# Reading side-chain changes in a minibinder against ribosomal protein uS4

The target was small ribosomal subunit protein uS4: MGDPRRIKKKFKKPKHPFQKDRILEELEFIGKYGLRNKREFWKMRSKLGRWRQRARYSRTLPDEEAVQVQQTLIKKLVRLGILTPESSFEDVLRVTVEDLLKRRLQTLVFEKGLAKSVYHARQLIVHKHIQVGSKRINSPSYLVKREEEDLIQFAPTSPFASASAA

The starting design was a minibinder of 83 residues: GLRARLEAMLEGLRQLVSNEDSREFYERVAELMRRNFDRSEEQGGSDELIMMLLRQFADALKYATALLRREAAEDAAEEAREQ

Folding the sequences together gives this model.
């Protein structure tokens, strides 16, 4: 079975203006966030799409059920550091794919100064030089939780752990 | 050097431009690729790291190339029918 991808629109023409916008979005974010390929980008976009769809669906539910779905989505996004505890349901609808890309371990390793570039950050992670709390994480696409953000560090056995003292 | 490789990739795409809409698309692609290249150099990227960026661009550009080739073929076919 392939990715749980959205149902392909078999009859859309590739030259459609939305296809060009899609390519531009891919080029912008693949370069900016050091993604390996467009599949990594589409994984984030699919995740956001599922959250947005669930949010829209909640508006068709009885009030008590709607609030539960909405609060679950808000809690999830707050835990991921994308929203704050004071965020509203409308803020869920405004979350962008870039908001998710900013929570990738690769991005945070770069932004916290452990790496000189997003590509260097990717290499550090893949070669298990990065630890989040007590766990070594080798996935650049790992979405870092708010509580984990300050626990990102070089693994103690990495050669880079001693170099960071300077 | 590596900027020359970037410009060669962009020239290949530019040669597929067949109308005003595809020209605007090309110009936006070129702006994004040059901006990301410049950012990489500003971040102190080594030649190896910049080559990895160019590989990512090449992968993304396969789709852009296919799109513009199809548009050019469609424009040519429409022109031939009108004659």

The site centered on a target helix carrying hydrophobic Ile23, Leu24, Leu27 and Ile30, along with charged Lys20. Around it lay a lysine-rich loop from Lys12 to His16, the segment from Arg36 to Lys38, and a patch around Tyr119. The binder faced this surface with its second and third helices.

All structures and binding outcomes here were predicted by computer, and none was measured in an assay. Each variant was built on the running best, and its changes were carried forward only if it ranked higher.

## 1. R70H

The predicted affinity of the R70H variant, set against the starting design, came out even. Binder Arg70, on helix 3, had no stable partner, and histidine only grazed target His16. Elsewhere, binder Gln43 moved from target Phe110 to Ser117, and binder Ser40 met target Tyr119, with no net benefit.

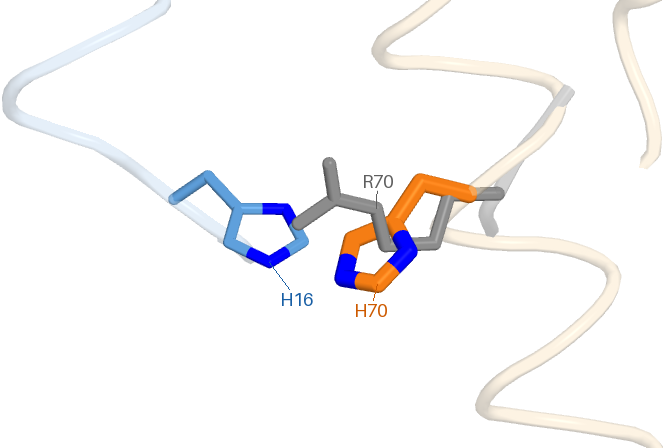
R70H near target His16, with the old binder laid onto the new pose, the old side chain gray, the new one orange and the target's residues blue. Each close-up shows one of several predicted models, with close polar atoms joined by dashes; some don't hold up in repeat predictions, and the text doesn't count them.

## 2. L49S

For modelled binding to the target, L49S was inconsequential. Binder Leu49, on helix 3, rested against target Tyr119, and the small, polar serine did so too. This suggested that the contact did not depend on a large hydrophobic side chain.

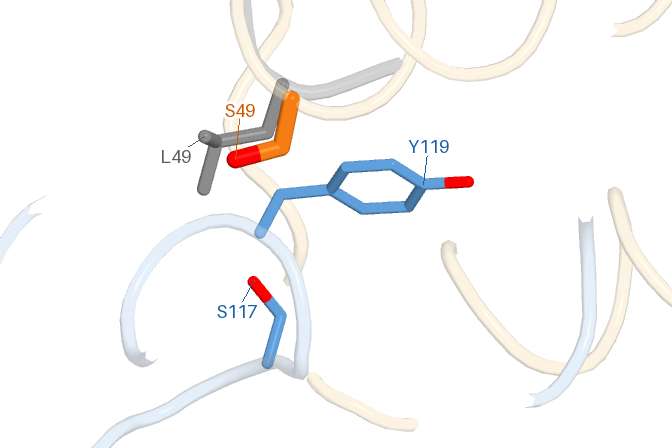
L49S beside target Ser117 and Tyr119, with the old binder laid onto the new pose.

## 3. Q43V+M52Q

The Q43V+M52Q changes seemed to do nothing for predicted binding. On binder helix 2, Val43 lay against target Ser117, whereas glutamine had met Phe110. On helix 3, Gln52 traded methionine's faint contact with target Tyr119 for equally faint ones with Arg122 and Gln123. Binder Glu78 gained a salt bridge to target Lys12 while binder Gln56 left target Ile30, so gains and losses may have cancelled.

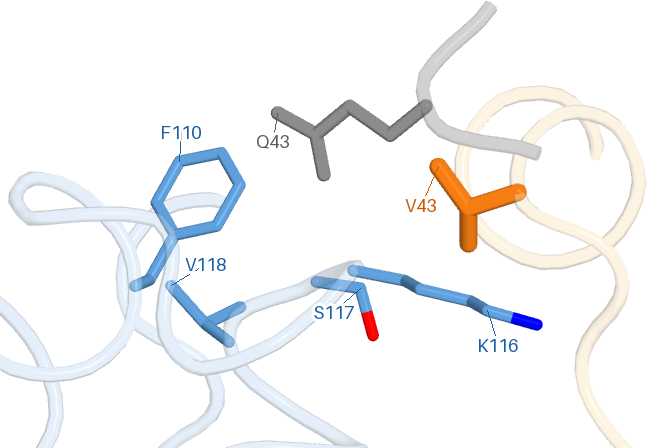
Q43V with target Phe110, Lys116, Ser117 and Val118.

## 4. A60V+Y63D

After A60V+Y63D, the binder was predicted to bind tighter, and this variant became the running best. Both positions lay on helix 3. Val60 kept alanine's contact with target Leu27 while offering more hydrophobic surface. Binder Tyr63 had only skimmed target Ile23 and Lys38, whereas aspartate settled against Ile23 and formed a salt bridge with Lys38, though it also came near the like charge of target Glu26.

Binder Leu32 also reached target Leu27, and binder Gln43 met target Ser117. The new charge pair and fuller packing plausibly outweighed the repulsion, but neither change was tried alone, so the credit could not be divided.

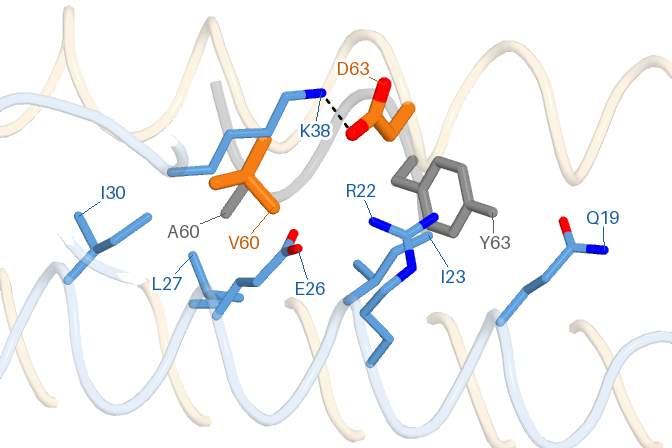
A60V+Y63D with target residues including Ile23, Glu26, Leu27 and Lys38.

## 5. G45D

The computed affinity of the G45D variant, set against the running best, came out ahead, and the change was kept. Binder Gly45, in the loop between helices 2 and 3, had made no lasting contact. Aspartate formed a hydrogen bond with target Ser117. A carboxylate is a good acceptor for serine, and this probably helped anchor the loop at the edge of the site.

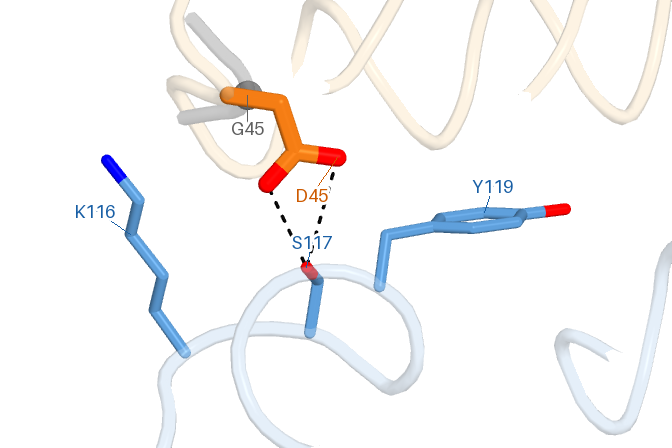
G45D with target Lys116, Ser117 and Tyr119.

## 6. R70Q+E71D

For predicted binding, R70Q+E71D made no real difference. In the running best, binder Arg70 now formed a hydrogen bond with target Gln19, and glutamine leaned on target His16 instead. Next along helix 3, Asp71 preserved glutamate's contact with target Lys15 and its salt bridge to Lys20. Either acid apparently had enough reach.

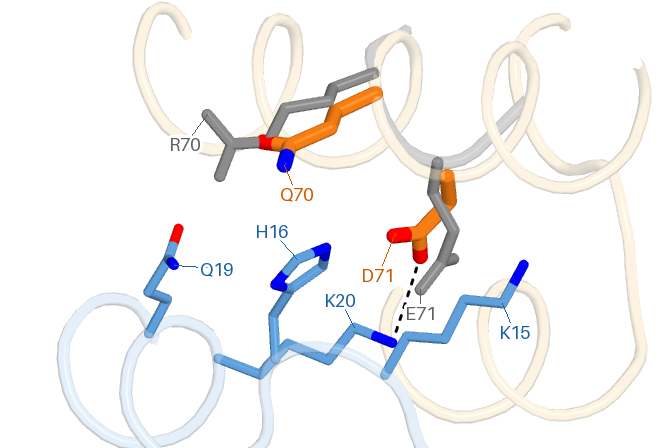
R70Q+E71D with target Lys15, His16, Gln19 and Lys20.

## 7. R28L

The R28L change seemed to leave modelled affinity where it was. Binder Arg28, on helix 2, lay against target Leu24, as did its replacement. The hydrocarbon stretch of arginine may already have supplied what this nonpolar contact needed, leaving little for leucine to add.

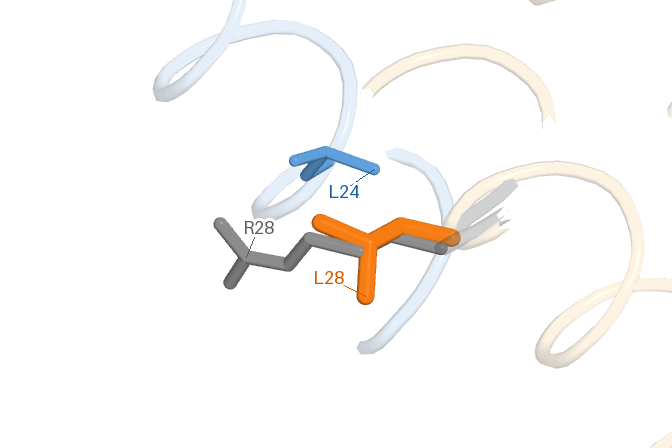
R28L beside target Leu24.

## 8. D21Q

After D21Q, the binder was expected to bind as before. Asp21, on binder helix 2, had touched target Pro14 and formed a salt bridge with Lys20. Glutamine kept the proline contact but exchanged the bridge for hydrogen bonds to the target backbone at Lys13 and Lys15. Binder Asp63 also paired with target Arg22. One set of polar interactions appeared to replace another of similar worth.

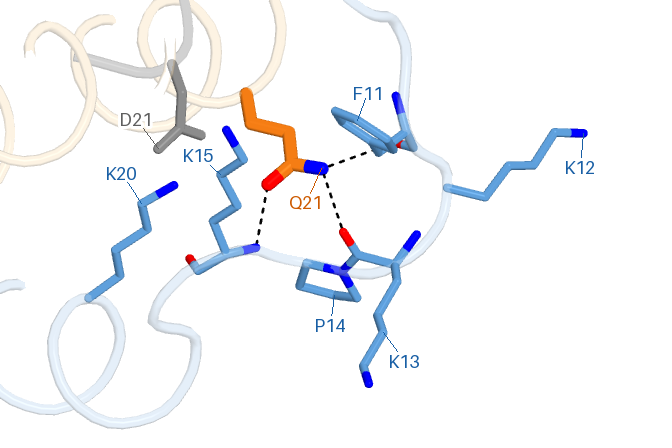
D21Q with target Phe11 through Lys15, and Lys20.

## 9. L32F+Q56F

The predicted affinity of the L32F+Q56F variant came out level with the running best. On binder helix 2, Leu32 had touched target Leu24, Leu27 and Glu28, but phenylalanine kept only Leu24. On helix 3, Gln56 had contacted target Ile30 and Arg36 and made a hydrogen bond to the Leu35 backbone. Phe56 gave up that bond and spread across target Gly34, Leu35, Arg36, Tyr119 and Arg122.

Binder Met52 also reached target Tyr119, and binder Phe57 met target Ile30 and Gly31. The broader packing may have been offset by the losses, though the paired changes left this unresolved.

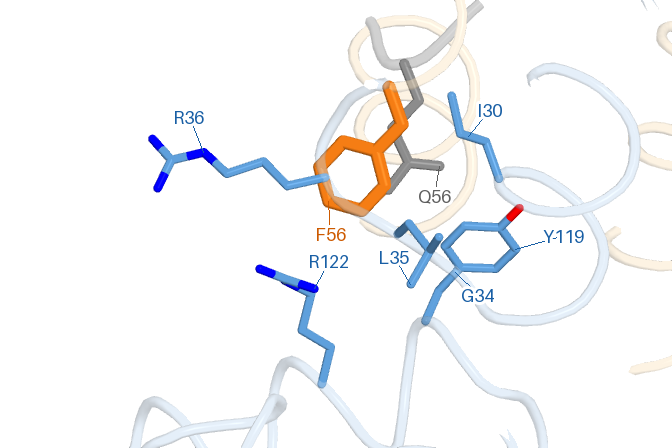
Q56F with target Ile30, Gly34, Leu35, Arg36, Tyr119 and Arg122.

## 10. F25W+E74T

For computed binding to the target, F25W+E74T was neutral. On binder helix 2, Trp25 covered target Lys20, Ile23 and Leu24 as phenylalanine had, and added a hydrogen bond to the Lys20 backbone. Binder Ser22 also bonded to that lysine. On helix 3, the shorter Thr74 lost glutamate's hydrogen bond to target His16. The effects may have balanced, or each may have been small.

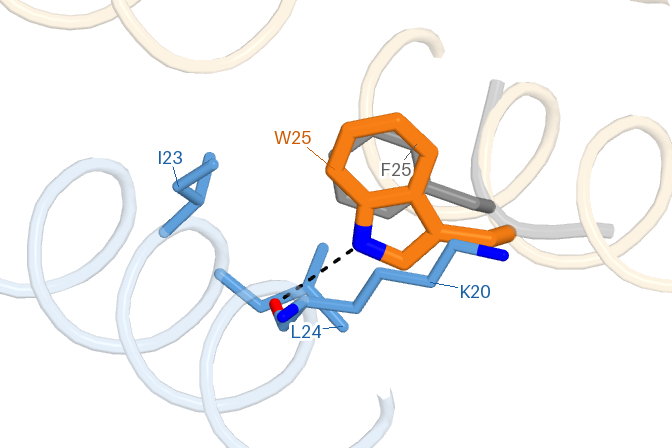
F25W with target Lys20, Ile23 and Leu24.

## 11. Q43Y

The Q43Y change seemed to have no effect on predicted affinity. Binder Gln43, at the end of helix 2, sat against target Ser117, and tyrosine did the same. The larger ring found no additional partner, and a small polar serine presumably offered it little surface to bury.

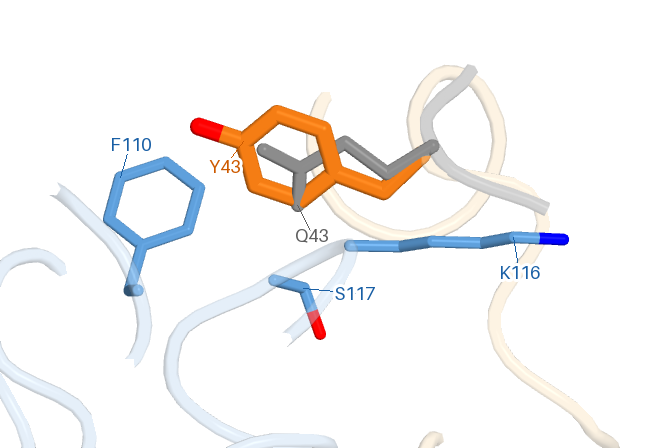
Q43Y with target Phe110, Lys116 and Ser117.

## 12. L49A

After L49A, the binder was predicted to hold the target about as well as before. By this stage binder Leu49 touched target Tyr119, His120 and Gln123, while alanine reached only Tyr119. As with the earlier serine, the result implied that leucine's bulk contributed little here.

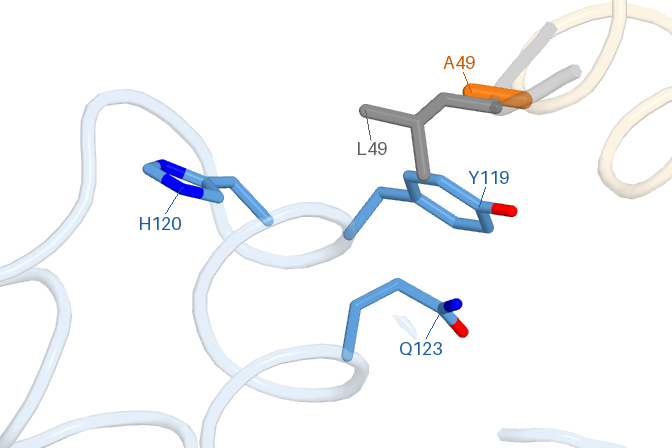
L49A with target Tyr119, His120 and Gln123.

## 13. Q56G

The modelled affinity of the Q56G variant came out ahead of the running best, and the change was carried forward. Glycine lost the hydrogen bond to the backbone of target Leu35 and only brushed Ile30 and Arg36. Nearby, however, binder Asp59 gained contact with target Asn37 and a hydrogen bond to the Lys38 backbone. Binder Met52 met target Tyr119, while binder Met33 left target Leu27.

Glycine usually destabilizes a helix, but removing the side chain may have let helix 3 seat better against the target. The Phe56 variant had also gained the Met52 contact without ranking higher, which made the Asp59 interactions the likelier explanation.

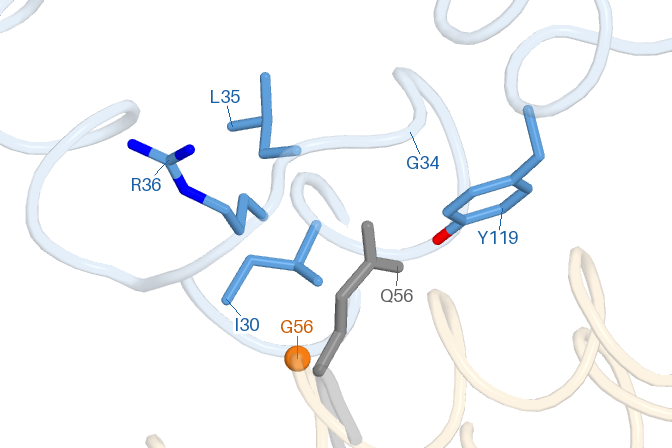
Q56G with target Ile30, Gly34, Leu35, Arg36 and Tyr119.

## 14. D21S+L49Q

For predicted binding, D21S+L49Q was of little consequence. Binder Ser21 stayed against target Pro14 and replaced the salt bridge to Lys20 with a hydrogen bond. Binder Gln49 kept leucine's contacts with target Tyr119, His120 and Gln123 and added a hydrogen bond to Gln123, while binder Met52 reached target Arg122. Such bonds compete with water, which may explain the lack of gain.

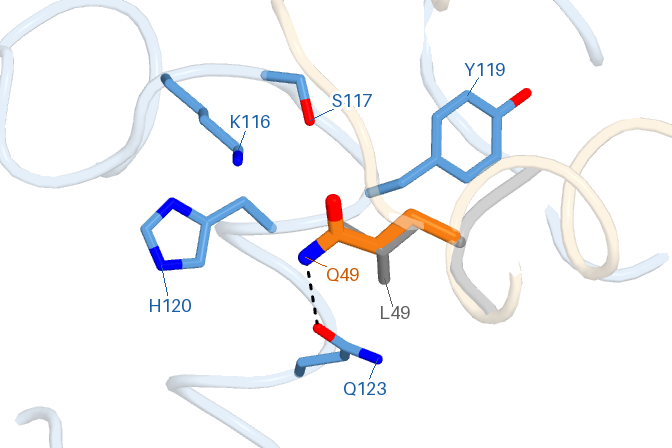
L49Q with target Lys116, Ser117, Tyr119, His120 and Gln123.

## 15. L67I

The L67I change seemed neither to help nor to hurt computed binding. Binder Leu67, on helix 3, nestled among target His16, Gln19 and Lys20. Isoleucine retained those neighbors and also reached target Ile23. With the same size and similar hydrophobicity, the two side chains probably filled this space about equally well.

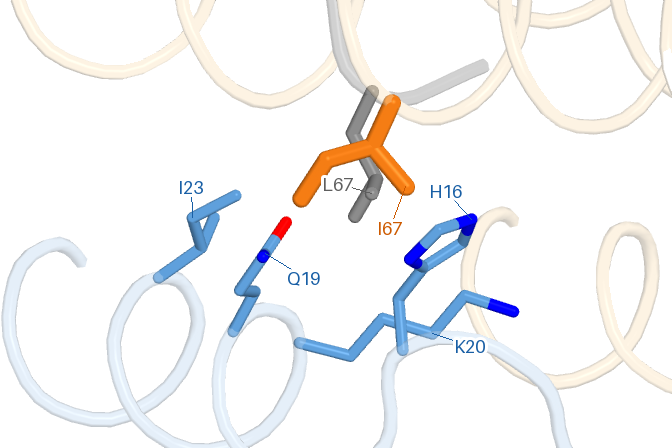
L67I with target His16, Gln19, Lys20 and Ile23.

## 16. L67D

After L67D, the binder's expected affinity stayed much the same. Asp67 kept leucine's contact with target Gln19, lost His16 and formed a salt bridge with Lys20. Binder Arg39 gained a hydrogen bond to the backbone of target Gly31, and binder Glu71 slipped off target Lys15. In this polar neighborhood, charge pairing apparently could stand in for packing.

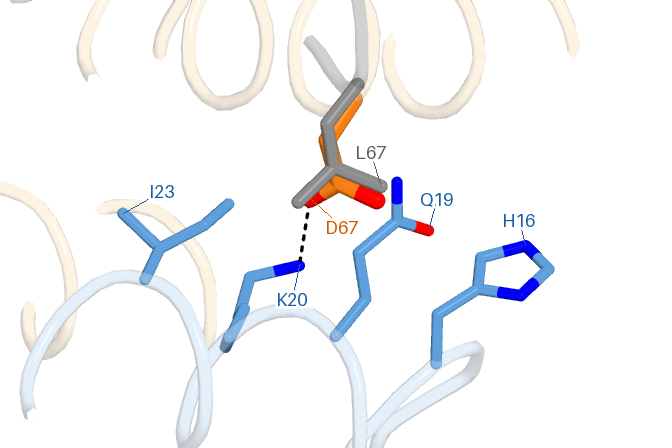
L67D with target His16, Gln19, Lys20 and Ile23.

## 17. R55D

The predicted affinity of the R55D variant, set against the running best, came out even. Binder Arg55, on helix 3, had only marginal contact with target Arg36. Reversing the charge could in principle have created an attraction, but the short aspartate stayed just as marginal and formed no salt bridge. Binder Asp75 also lost its bridge to target Lys12.

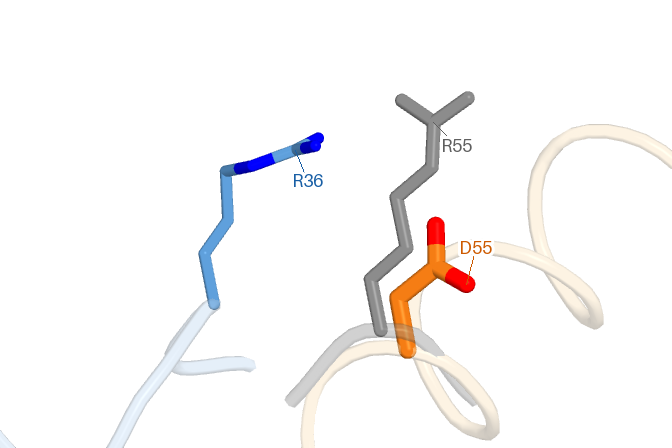
R55D near target Arg36.

## 18. E78A

For modelled binding to the target, E78A was inconsequential. Binder Glu78, near the end of helix 3, had formed salt bridges with target Lys12 and Lys15. Alanine made no persistent contact, and the bridge from binder Asp75 to target Lys12 also disappeared. The contacts did not explain why this cost nothing, although surface pairs with flexible lysines are often weak.

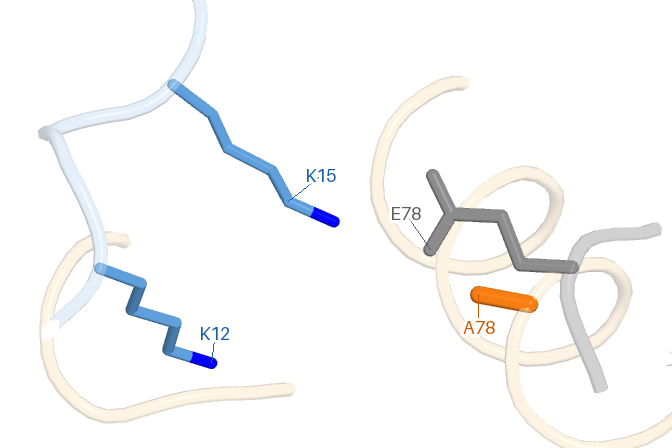
E78A with target Lys12 and Lys15.

## What the target wants from a binder

The best design overall combined G45D+Q56G+A60V+Y63D: GLRARLEAMLEGLRQLVSNEDSREFYERVAELMRRNFDRSEEQGDSDELIMMLLRGFADVLKDATALLRREAAEDAAEEAREQ

It ranked far above the starting design in predicted binding, and its interface was modelled with confidence.

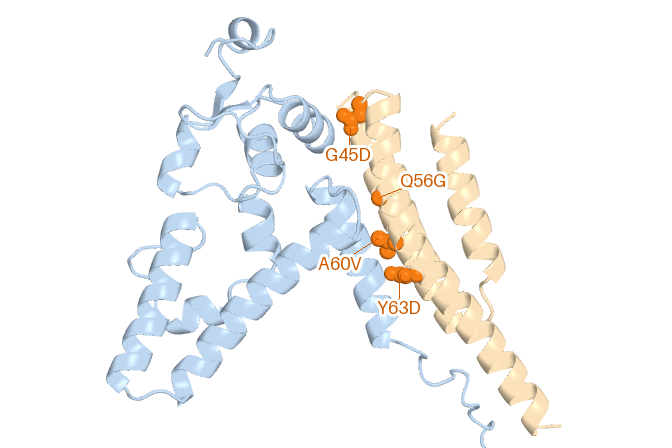
The whole final complex, with the target pale blue, the binder pale orange and the side chains that differ from the start as orange spheres.

The predictions favored a hydrophobic center with polar anchors around it. Binder Phe25, Val29, Leu32, Phe57, Val60 and Ala64 covered target Ile23, Leu24 and Leu27, while binder Met52 and Leu53 lay against target Tyr119. Several of these were never varied, so their importance was inferred from the structure.

The favored additions were an aspartate at binder position 45 to bond with target Ser117, and valine at 60 together with an aspartate at 63 facing target Lys38. At binder position 56 the predictions favored glycine, apparently because it let binder Asp59 reach the target backbone.

Binder positions 21, 28, 43, 49 and 67 accepted quite different side chains. The binder's Glu71, Asp75 and Glu78 complemented the target's lysines, although Glu78 was dispensable.

No variant ranked clearly below the running best, so the predictions mainly cautioned against changes with no return: aromatic bulk at binder position 43 or at 32 and 56 together, charge reversal at the marginal position 55, and swaps of one peripheral polar contact for another. They also argued against restoring glutamine at binder position 56, where the design without a side chain was predicted to bind better.